User: The target is an ArpU family transcriptional regulator from Companilactobacillus, and the design is a 67-residue minibinder.

Target sequence: MGLFPELNEDQTIKNVKYYFEHEFPRLKARAHMDITSIQSPSFENVGSAGNTINTQENKVMDQLRAQELVVATYKTIKNCPDDYRYKTILKYRYLYGQSNIDTMEVAGYASTRYNECKNNACLYFAEAFADYYTMQVFI

Starting binder: QESSWERYQRLLFEIRFKGSSAAEIADALIERIEGTKDPEEARELARFALAQFPFNQRVRERLAKYQ

Here is the predicted structure of the unmutated complex.
């Protein structure tokens, strides 16, 4: 143990993969909600406690926050270095939804090298995305 | 069946989805964990929070008791 907590790399990578596989699709679905569908004319008695009254405002806030996270995800991947194909791997695997095999071909790596670079790309993403979503885990 | 890690991730998603700062995320986690009735659940959630926010003084002070 050094003077700083060590990163739990395996759990950090797992959190990044979980985000892309389970949470990011939900964010994309919410980000595509049509903002105009919330322009219903009746917001009388807004501010009273009640689920029905706040539903339209909650949908707007949810959509805007989902859009912020989706945009931040794209920007974070766009800004990744590509010397070890971090940007290419994350983009093709998680933005375009290609299989690991197809992404390996695009990256130009064999299986062992691909897995190493993908794991390092996930670690890079976790650090670069930390202001939006905490994925890093320490020992 | 959903693991404790998956329940923790779902809690983070809801807190994070609402656009909170890192400090606000940690405070919301503390509030949710301290409001958890099941002692085993609170202990497991606190373990994950302590591992993710090791430098946050409030997380350490308020959640170490669950360990």
């Amino acid at each position: 143990m050094g003077l700083f907590p060590e990163l739990n790399e395996d759990q950090t990578i797992k959190n990044v993969k979980y985000y892309f596989e389970h949470e990011f699709p939900r964010l994309k679905a919410r980000a595509h909600m049509d903002i105009t569908s919330i322009q219903s004319p009746s917001f009388e008695n807004v501010g009273s406690a009640g689920n029905t009254i706040n539903t339209q405002e909650n949908k707007v806030m949810d959509q805007l926050r989902a859009q912020e996270l989706v945009v931040a995800t794209y920007k974070t991947i766009k800004n990744c270095p590509d010397d070890y194909r971090y940007k290419t791997i994350l983009k093709y695997r998680y933005l375009y939804g290609q299989s690991n095999i197809d992404t390996m071909e695009v990256a130009g790596y064999a299986s062992t090298r691909y897995n190493e670079c993908k794991n390092n790309a996930c670690l890079y993403f976790a650090e670069a995305f930390a202001d939006y979503y905490t994925m890093q885990v320490f020992i | 069946q959903e693991s404790s890690w998956e329940r923790y991730q779902r809690l983070l998603f809801e807190i994070r989805f609402k656009g909170s700062s890192a400090a606000e995320i940690a405070d919301a986690l503390i509030e949710r964990i301290e409001g958890t009735k099941d002692p085993e659940e609170a202990r497991e959630l606190a373990r994950f929070a302590l591992a993710q926010f090791p430098f946050n003084q409030r997380v350490r002070e308020r959640l170490a008791k669950y360990q």

What is the site like?

Expert: It combines a helical surface, including target residues N15, Y18, E23, L27, R30, R65 and E68, with a loop running from Y133 to F138. All structures and binding changes here are computed from predicted interfaces, not measured. Each design is compared with the template, the best design so far. The starting binder, our first template, has no reliably predicted pose.

User: Would the Q52N variant bind more weakly than the template, or more strongly?

Expert: Probably neither; predicted binding is roughly equal. The substitution shortens an amide side chain in binder helix 3. Neither version docks convincingly, so there are no contacts to compare, and Q52 stays.

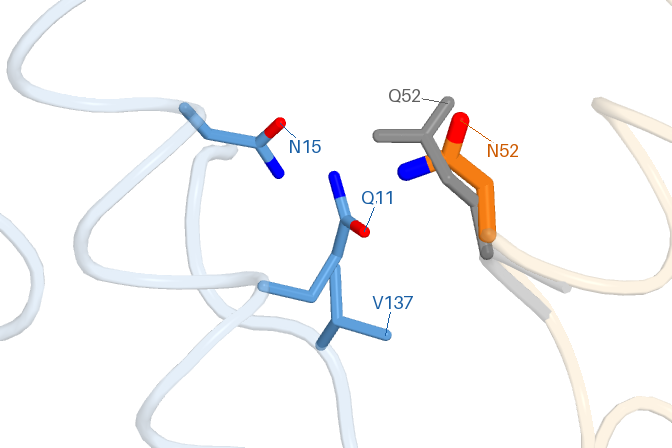
Q52N near target Q11, N15 and V137, with the old binder laid onto the new pose; the old side chain is gray, the new one orange and target residues blue. The close-ups each come from a single predicted structure, whose polar contacts are dashed; the description keeps to bonds found in a majority of the models.

User: Does F17L sacrifice binding strength?

Expert: No, predicted strength improves greatly. The binder now takes a definite pose, with L17 in helix 1 resting against target R30 and A66. Leucine may fit well between the small alanine and the hydrocarbon part of the arginine, though there is no reliable phenylalanine pose for comparison. F17L joins the template.

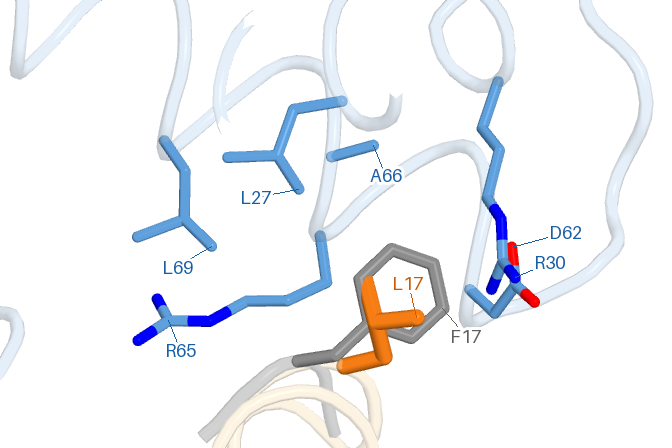
F17L with target L27, R30, D62, R65, A66 and L69.

User: Does L17D strengthen the binder's hold?

Expert: No, modelled binding gets much weaker. Where leucine lies against target R30 and A66, aspartate leaves the whole pose uncertain. Even with arginines nearby, a short charged group is probably costly to bury here.

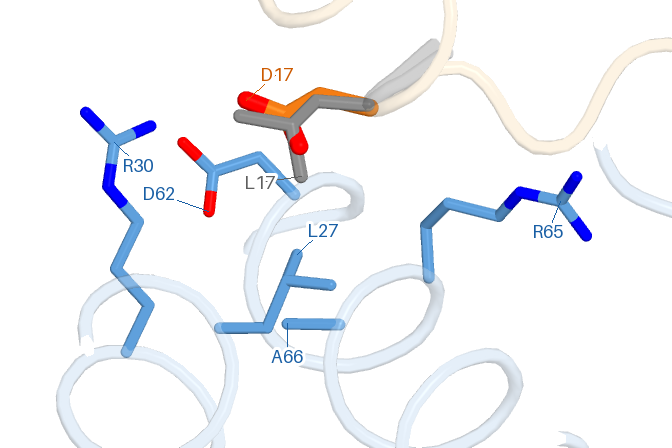
L17D laid onto the earlier pose, near target L27, R30, R65 and A66.

User: How would binding shift if the binder took on E14S?

Expert: It is predicted to weaken. E14 in binder helix 1 only grazes target R30, and serine makes no lasting contact. Glutamate may offer an attraction to that arginine, or support the helix better than serine does.

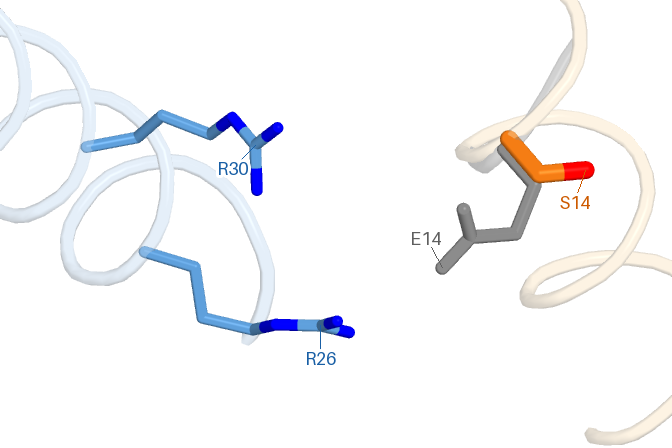
E14S beside target R26 and R30.

User: Is F53V tolerated without loss of affinity?

Expert: No, much of the predicted affinity is lost. F53, in a binder loop, leans on target T134, whereas the valine design cannot be placed reliably. Valine presumably lacks the reach and surface to replace the ring.

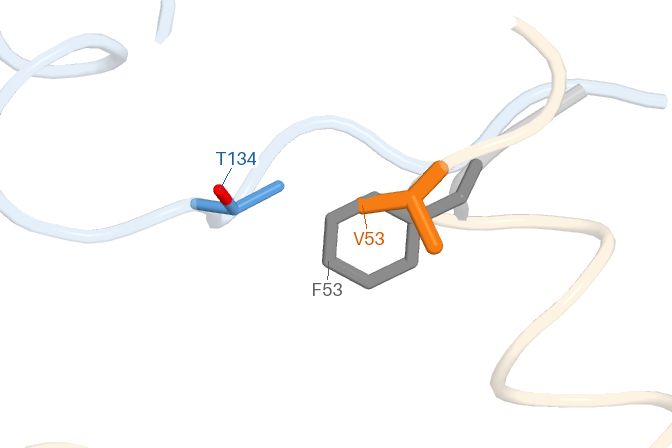
F53V beside target T134.

User: How would L12V change the interaction?

Expert: It would weaken it sharply, by the prediction. L12 in binder helix 1 sits against target Y133, and with valine no dependable pose emerges. Valine branches right next to the backbone, which may strain the helix or crowd its neighbours.

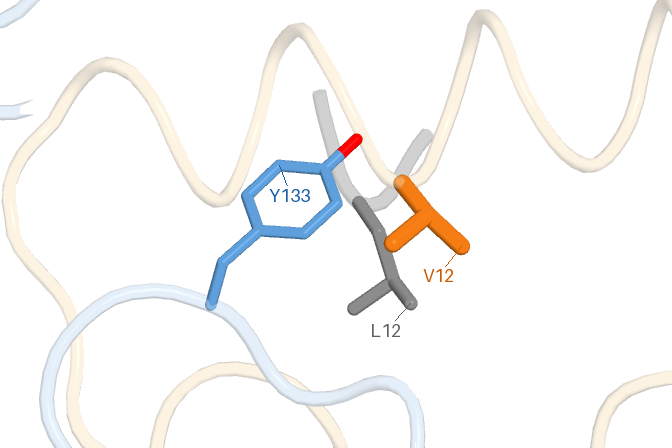
L12V beside target Y133.

User: Would A51S bind more weakly or more strongly than the template?

Expert: Much more weakly, the model suggests. A51 in binder helix 3 shares a backbone-to-backbone hydrogen bond with target F138, while the serine design has no settled pose. Serine has the same backbone groups, so the effect is probably indirect, perhaps through a less stable helix.

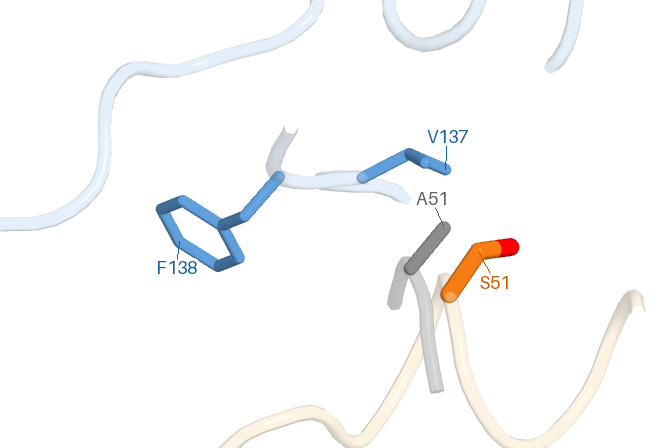
A51S near target V137 and F138.

User: Does Q9R sacrifice binding strength?

Expert: No, computed strength improves. In binder helix 1, glutamine hydrogen-bonds to target N15 and touches Y18. Arginine keeps the Y18 contact, reaches target Y133, forms a salt bridge with E23 and hydrogen-bonds to the T134 backbone. Its length and charge seem suited to this aromatic and acidic patch.

Elsewhere, binder F13 gains packing and a backbone hydrogen bond with target Y133, and binder R16 gains a salt bridge with target E68. Q9R is carried forward.

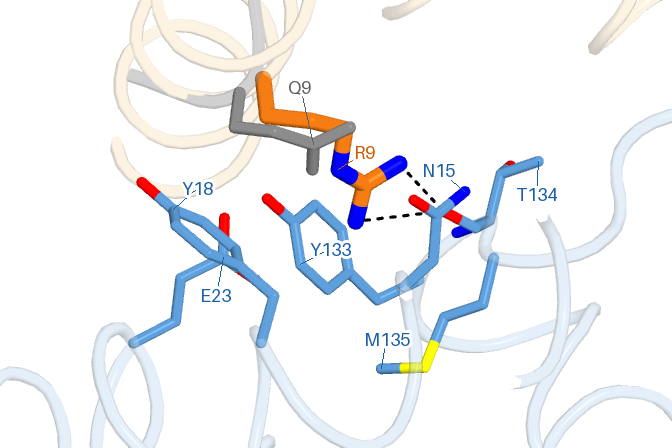
Q9R among target N15, Y18, E23, Y133, T134 and M135.

User: Does F13I strengthen the hold on the target?

Expert: No, predicted binding falls steeply. F13 in binder helix 1 nestles among target E23, R26, L27 and Y133, linking the helical surface to the loop. Isoleucine gives no trustworthy pose, suggesting that hydrophobicity alone cannot replace the broad, flat ring.

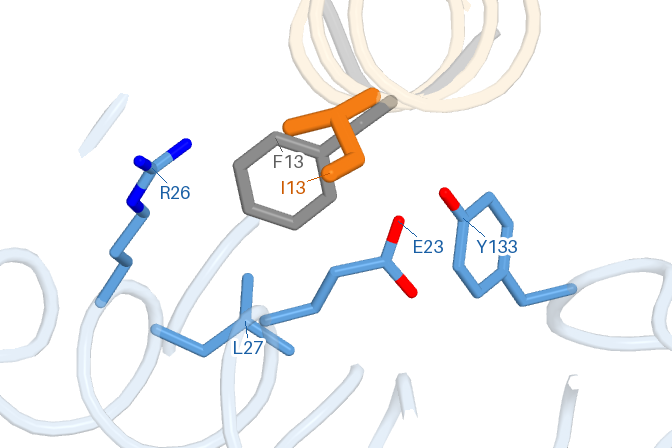
F13I laid onto the earlier pose, with target E23, R26, L27 and Y133.

User: How would binding shift with L12S?

Expert: It is not expected to shift much. Serine only brushes target Y133, where leucine packs. Binder R9 also loses its hydrogen bond to target T134, and binder Q52 its packing against target V137. Leucine's bulk thus looks dispensable, and valine's problem may be its branching, although that substitution is made on an earlier template. L12 stays.

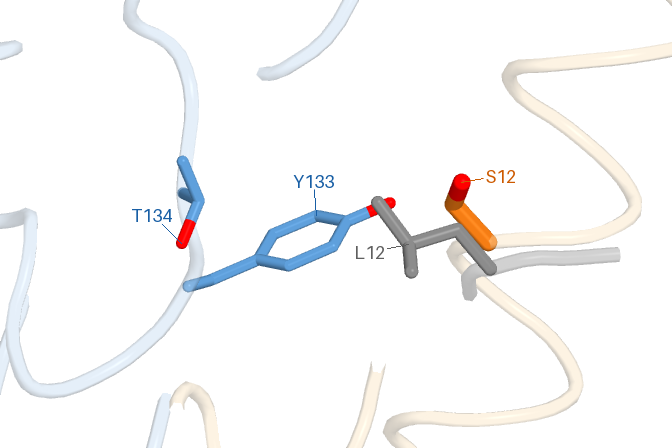
L12S near target Y133 and T134.

User: Is L17Y tolerated without loss of affinity?

Expert: Yes, with predicted affinity about unchanged. In this template, leucine contacts target L27, R30, R65 and A66, with a backbone hydrogen bond to R65. Tyrosine trades the R65 interactions for packing against target D62, while binder A22 meets target Y132. A ring can evidently fit, so size alone does not explain the starting phenylalanine's poor showing. The template keeps leucine.

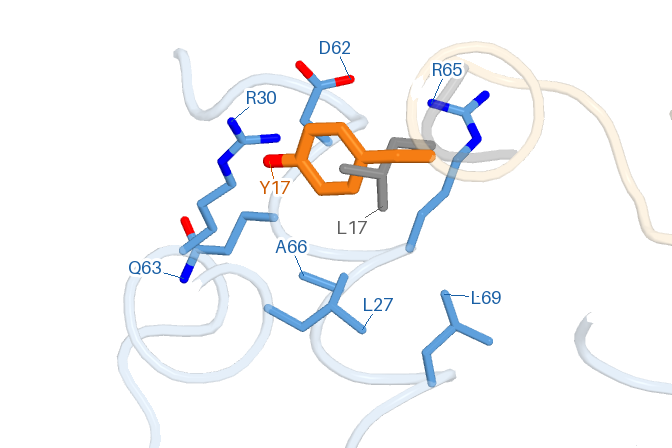
L17Y among target L27, R30, D62, R65 and A66.

User: How would F55V change the interaction?

Expert: It likely wouldn't, according to the model. F55 in a binder loop touches target P5. Valine has no persistent contact, but neighbouring binder P54 now meets that proline, which may compensate. The template retains F55.

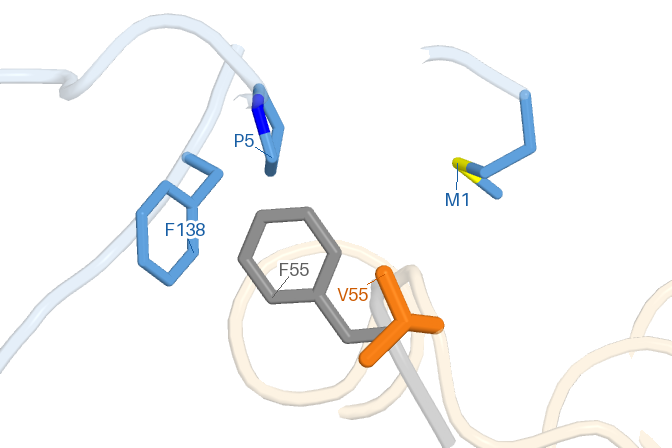
F55V with target M1, P5 and F138.

User: Would A51M bind more weakly than the template, or more strongly?

Expert: More weakly, in the prediction. Methionine preserves the backbone hydrogen bond with target F138 and adds packing against V137, so the contacts do not explain the decline. An extra contact need not mean a better interface.

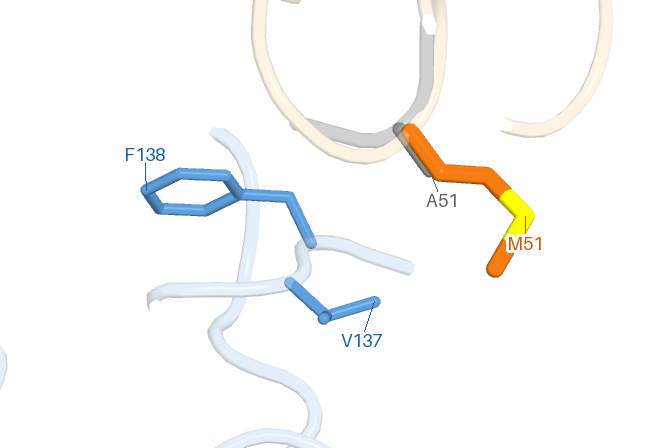
A51M near target V137 and F138.

User: Does F13N sacrifice binding strength?

Expert: Yes, a great deal of predicted strength is sacrificed, and the binder's placement becomes uncertain. A small polar amide probably cannot cover the surface that phenylalanine spans between target L27 and Y133.

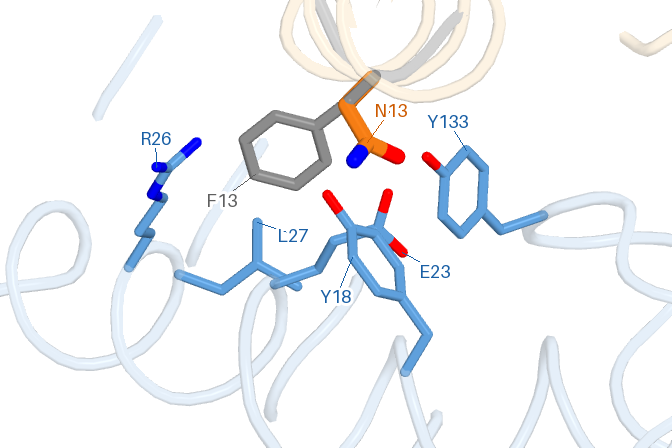
F13N laid onto the earlier pose, with target E23, R26, L27 and Y133.

User: Does F13V strengthen the binder's grip?

Expert: No, computed binding gets far weaker, with no clear docking arrangement. Valine is nonpolar but seems too short to reproduce the ring's contacts. Together with isoleucine and asparagine, it points to a need for phenylalanine's size and shape.

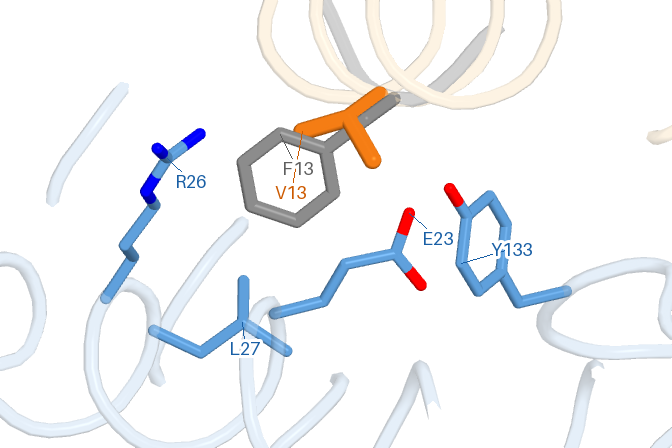
F13V laid onto the earlier pose, with target E23, R26, L27 and Y133.

User: How would binding shift if the binder took on L17Q?

Expert: It is predicted to weaken greatly. Leucine's packing against target L27, R30, R65 and A66 gives way to an unreliable pose. Since neutral glutamine fails as aspartate does, while tyrosine is tolerated, this patch seems to need substantial nonpolar surface of a suitable shape.

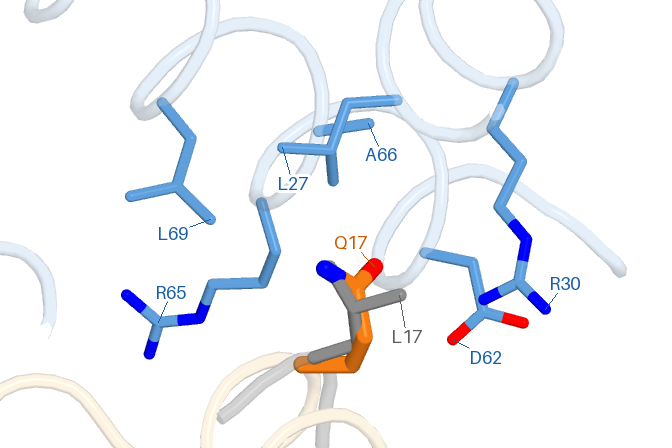
L17Q with target L27, R30, D62, R65, A66 and L69.

User: Is A51L tolerated without loss of affinity?

Expert: No, modelled affinity is lost. Leucine keeps the backbone hydrogen bond with target F138 and adds nothing, so the contacts leave the cause open. With serine and methionine also worse, alanine's combination of small size and helix preference may be what matters.

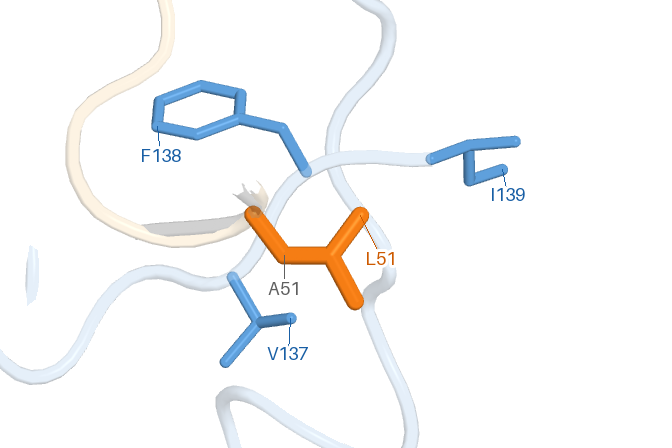
A51L near target V137, F138 and I139.

User: How would W5Y change the interaction?

Expert: It is predicted to strengthen it. Tryptophan in binder helix 1 both touches and hydrogen-bonds to target N15. Tyrosine retains a hydrogen bond there and lies against target K14 and Y18, where its slimmer ring may fit better. The gain comes despite binder R9 losing its hydrogen bond to target T134, and binder L17 its contact with target A66. W5Y enters the template.

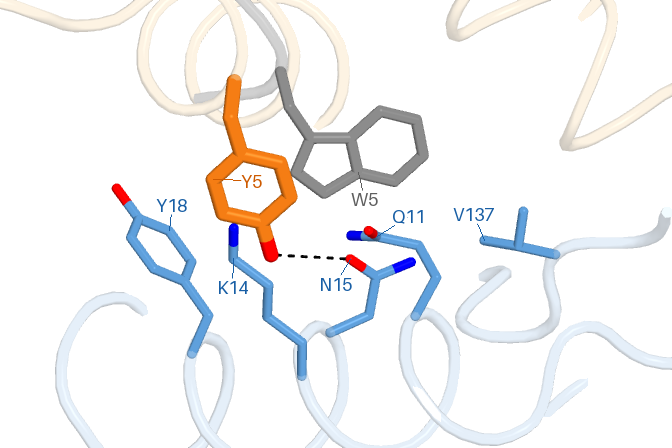
W5Y among target Q11, K14, N15, Y18 and V137.

User: Would Y5L bind more weakly or more strongly than the template?

Expert: Far more weakly, by the prediction. Leucine holds none of tyrosine's contacts with target K14, N15 and Y18. Binder R9 also loses its packing against target N15 and its salt bridge with E23, and binder L12 parts from target Y133, although binder L17 regains target A66. A ring that can hydrogen-bond, as in tyrosine or tryptophan, seems to anchor this end of the helix.

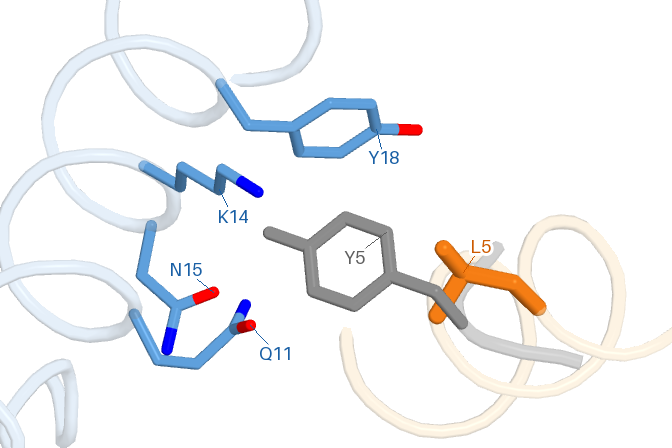
Y5L with target Q11, K14, N15 and Y18.

User: Which design is best overall?

Expert: It is W5Y+Q9R+F17L, which has a confidently modelled interface and is predicted to bind far better than the starting binder.

Final sequence: QESSYERYRRLLFEIRLKGSSAAEIADALIERIEGTKDPEEARELARFALAQFPFNQRVRERLAKYQ

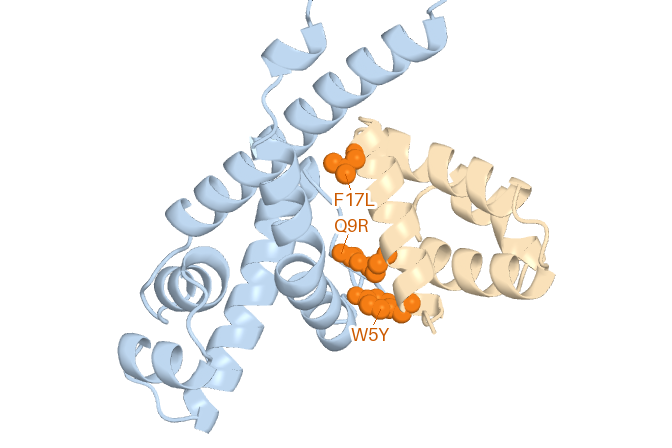
The whole final complex, with the target pale blue, the binder pale orange and the side chains changed by W5Y+Q9R+F17L as orange spheres.

User: What does this target want from a binder?

Expert: The predictions favor an interface carried mainly by binder helix 1. Position 5 suits tyrosine, which packs against target K14 and Y18 and hydrogen-bonds to N15. Position 9 suits arginine, paired with target E23. Position 13 needs phenylalanine, among the residues tried, to span target L27 and Y133. Position 17 takes leucine or tyrosine against target L27 and R30. Binder R16 adds a salt bridge with target E68, though no substitution tests it, and glutamate is preferred over serine at binder position 14.

A second patch holds the target's loop. There the predictions favor alanine at binder position 51, whose backbone pairs with target F138, and phenylalanine at 53, against target T134. Binder Q52 hydrogen-bonds to the backbone of target T134 and Q136.

They argue against leucine at binder position 5, smaller nonaromatic residues at 13, aspartate, glutamine or phenylalanine at 17, serine or bulky side chains at 51, and valine at 12 or 53. Serine at 12 and valine at 55 are each tolerated, so not every side chain that touches the target is essential to predicted binding.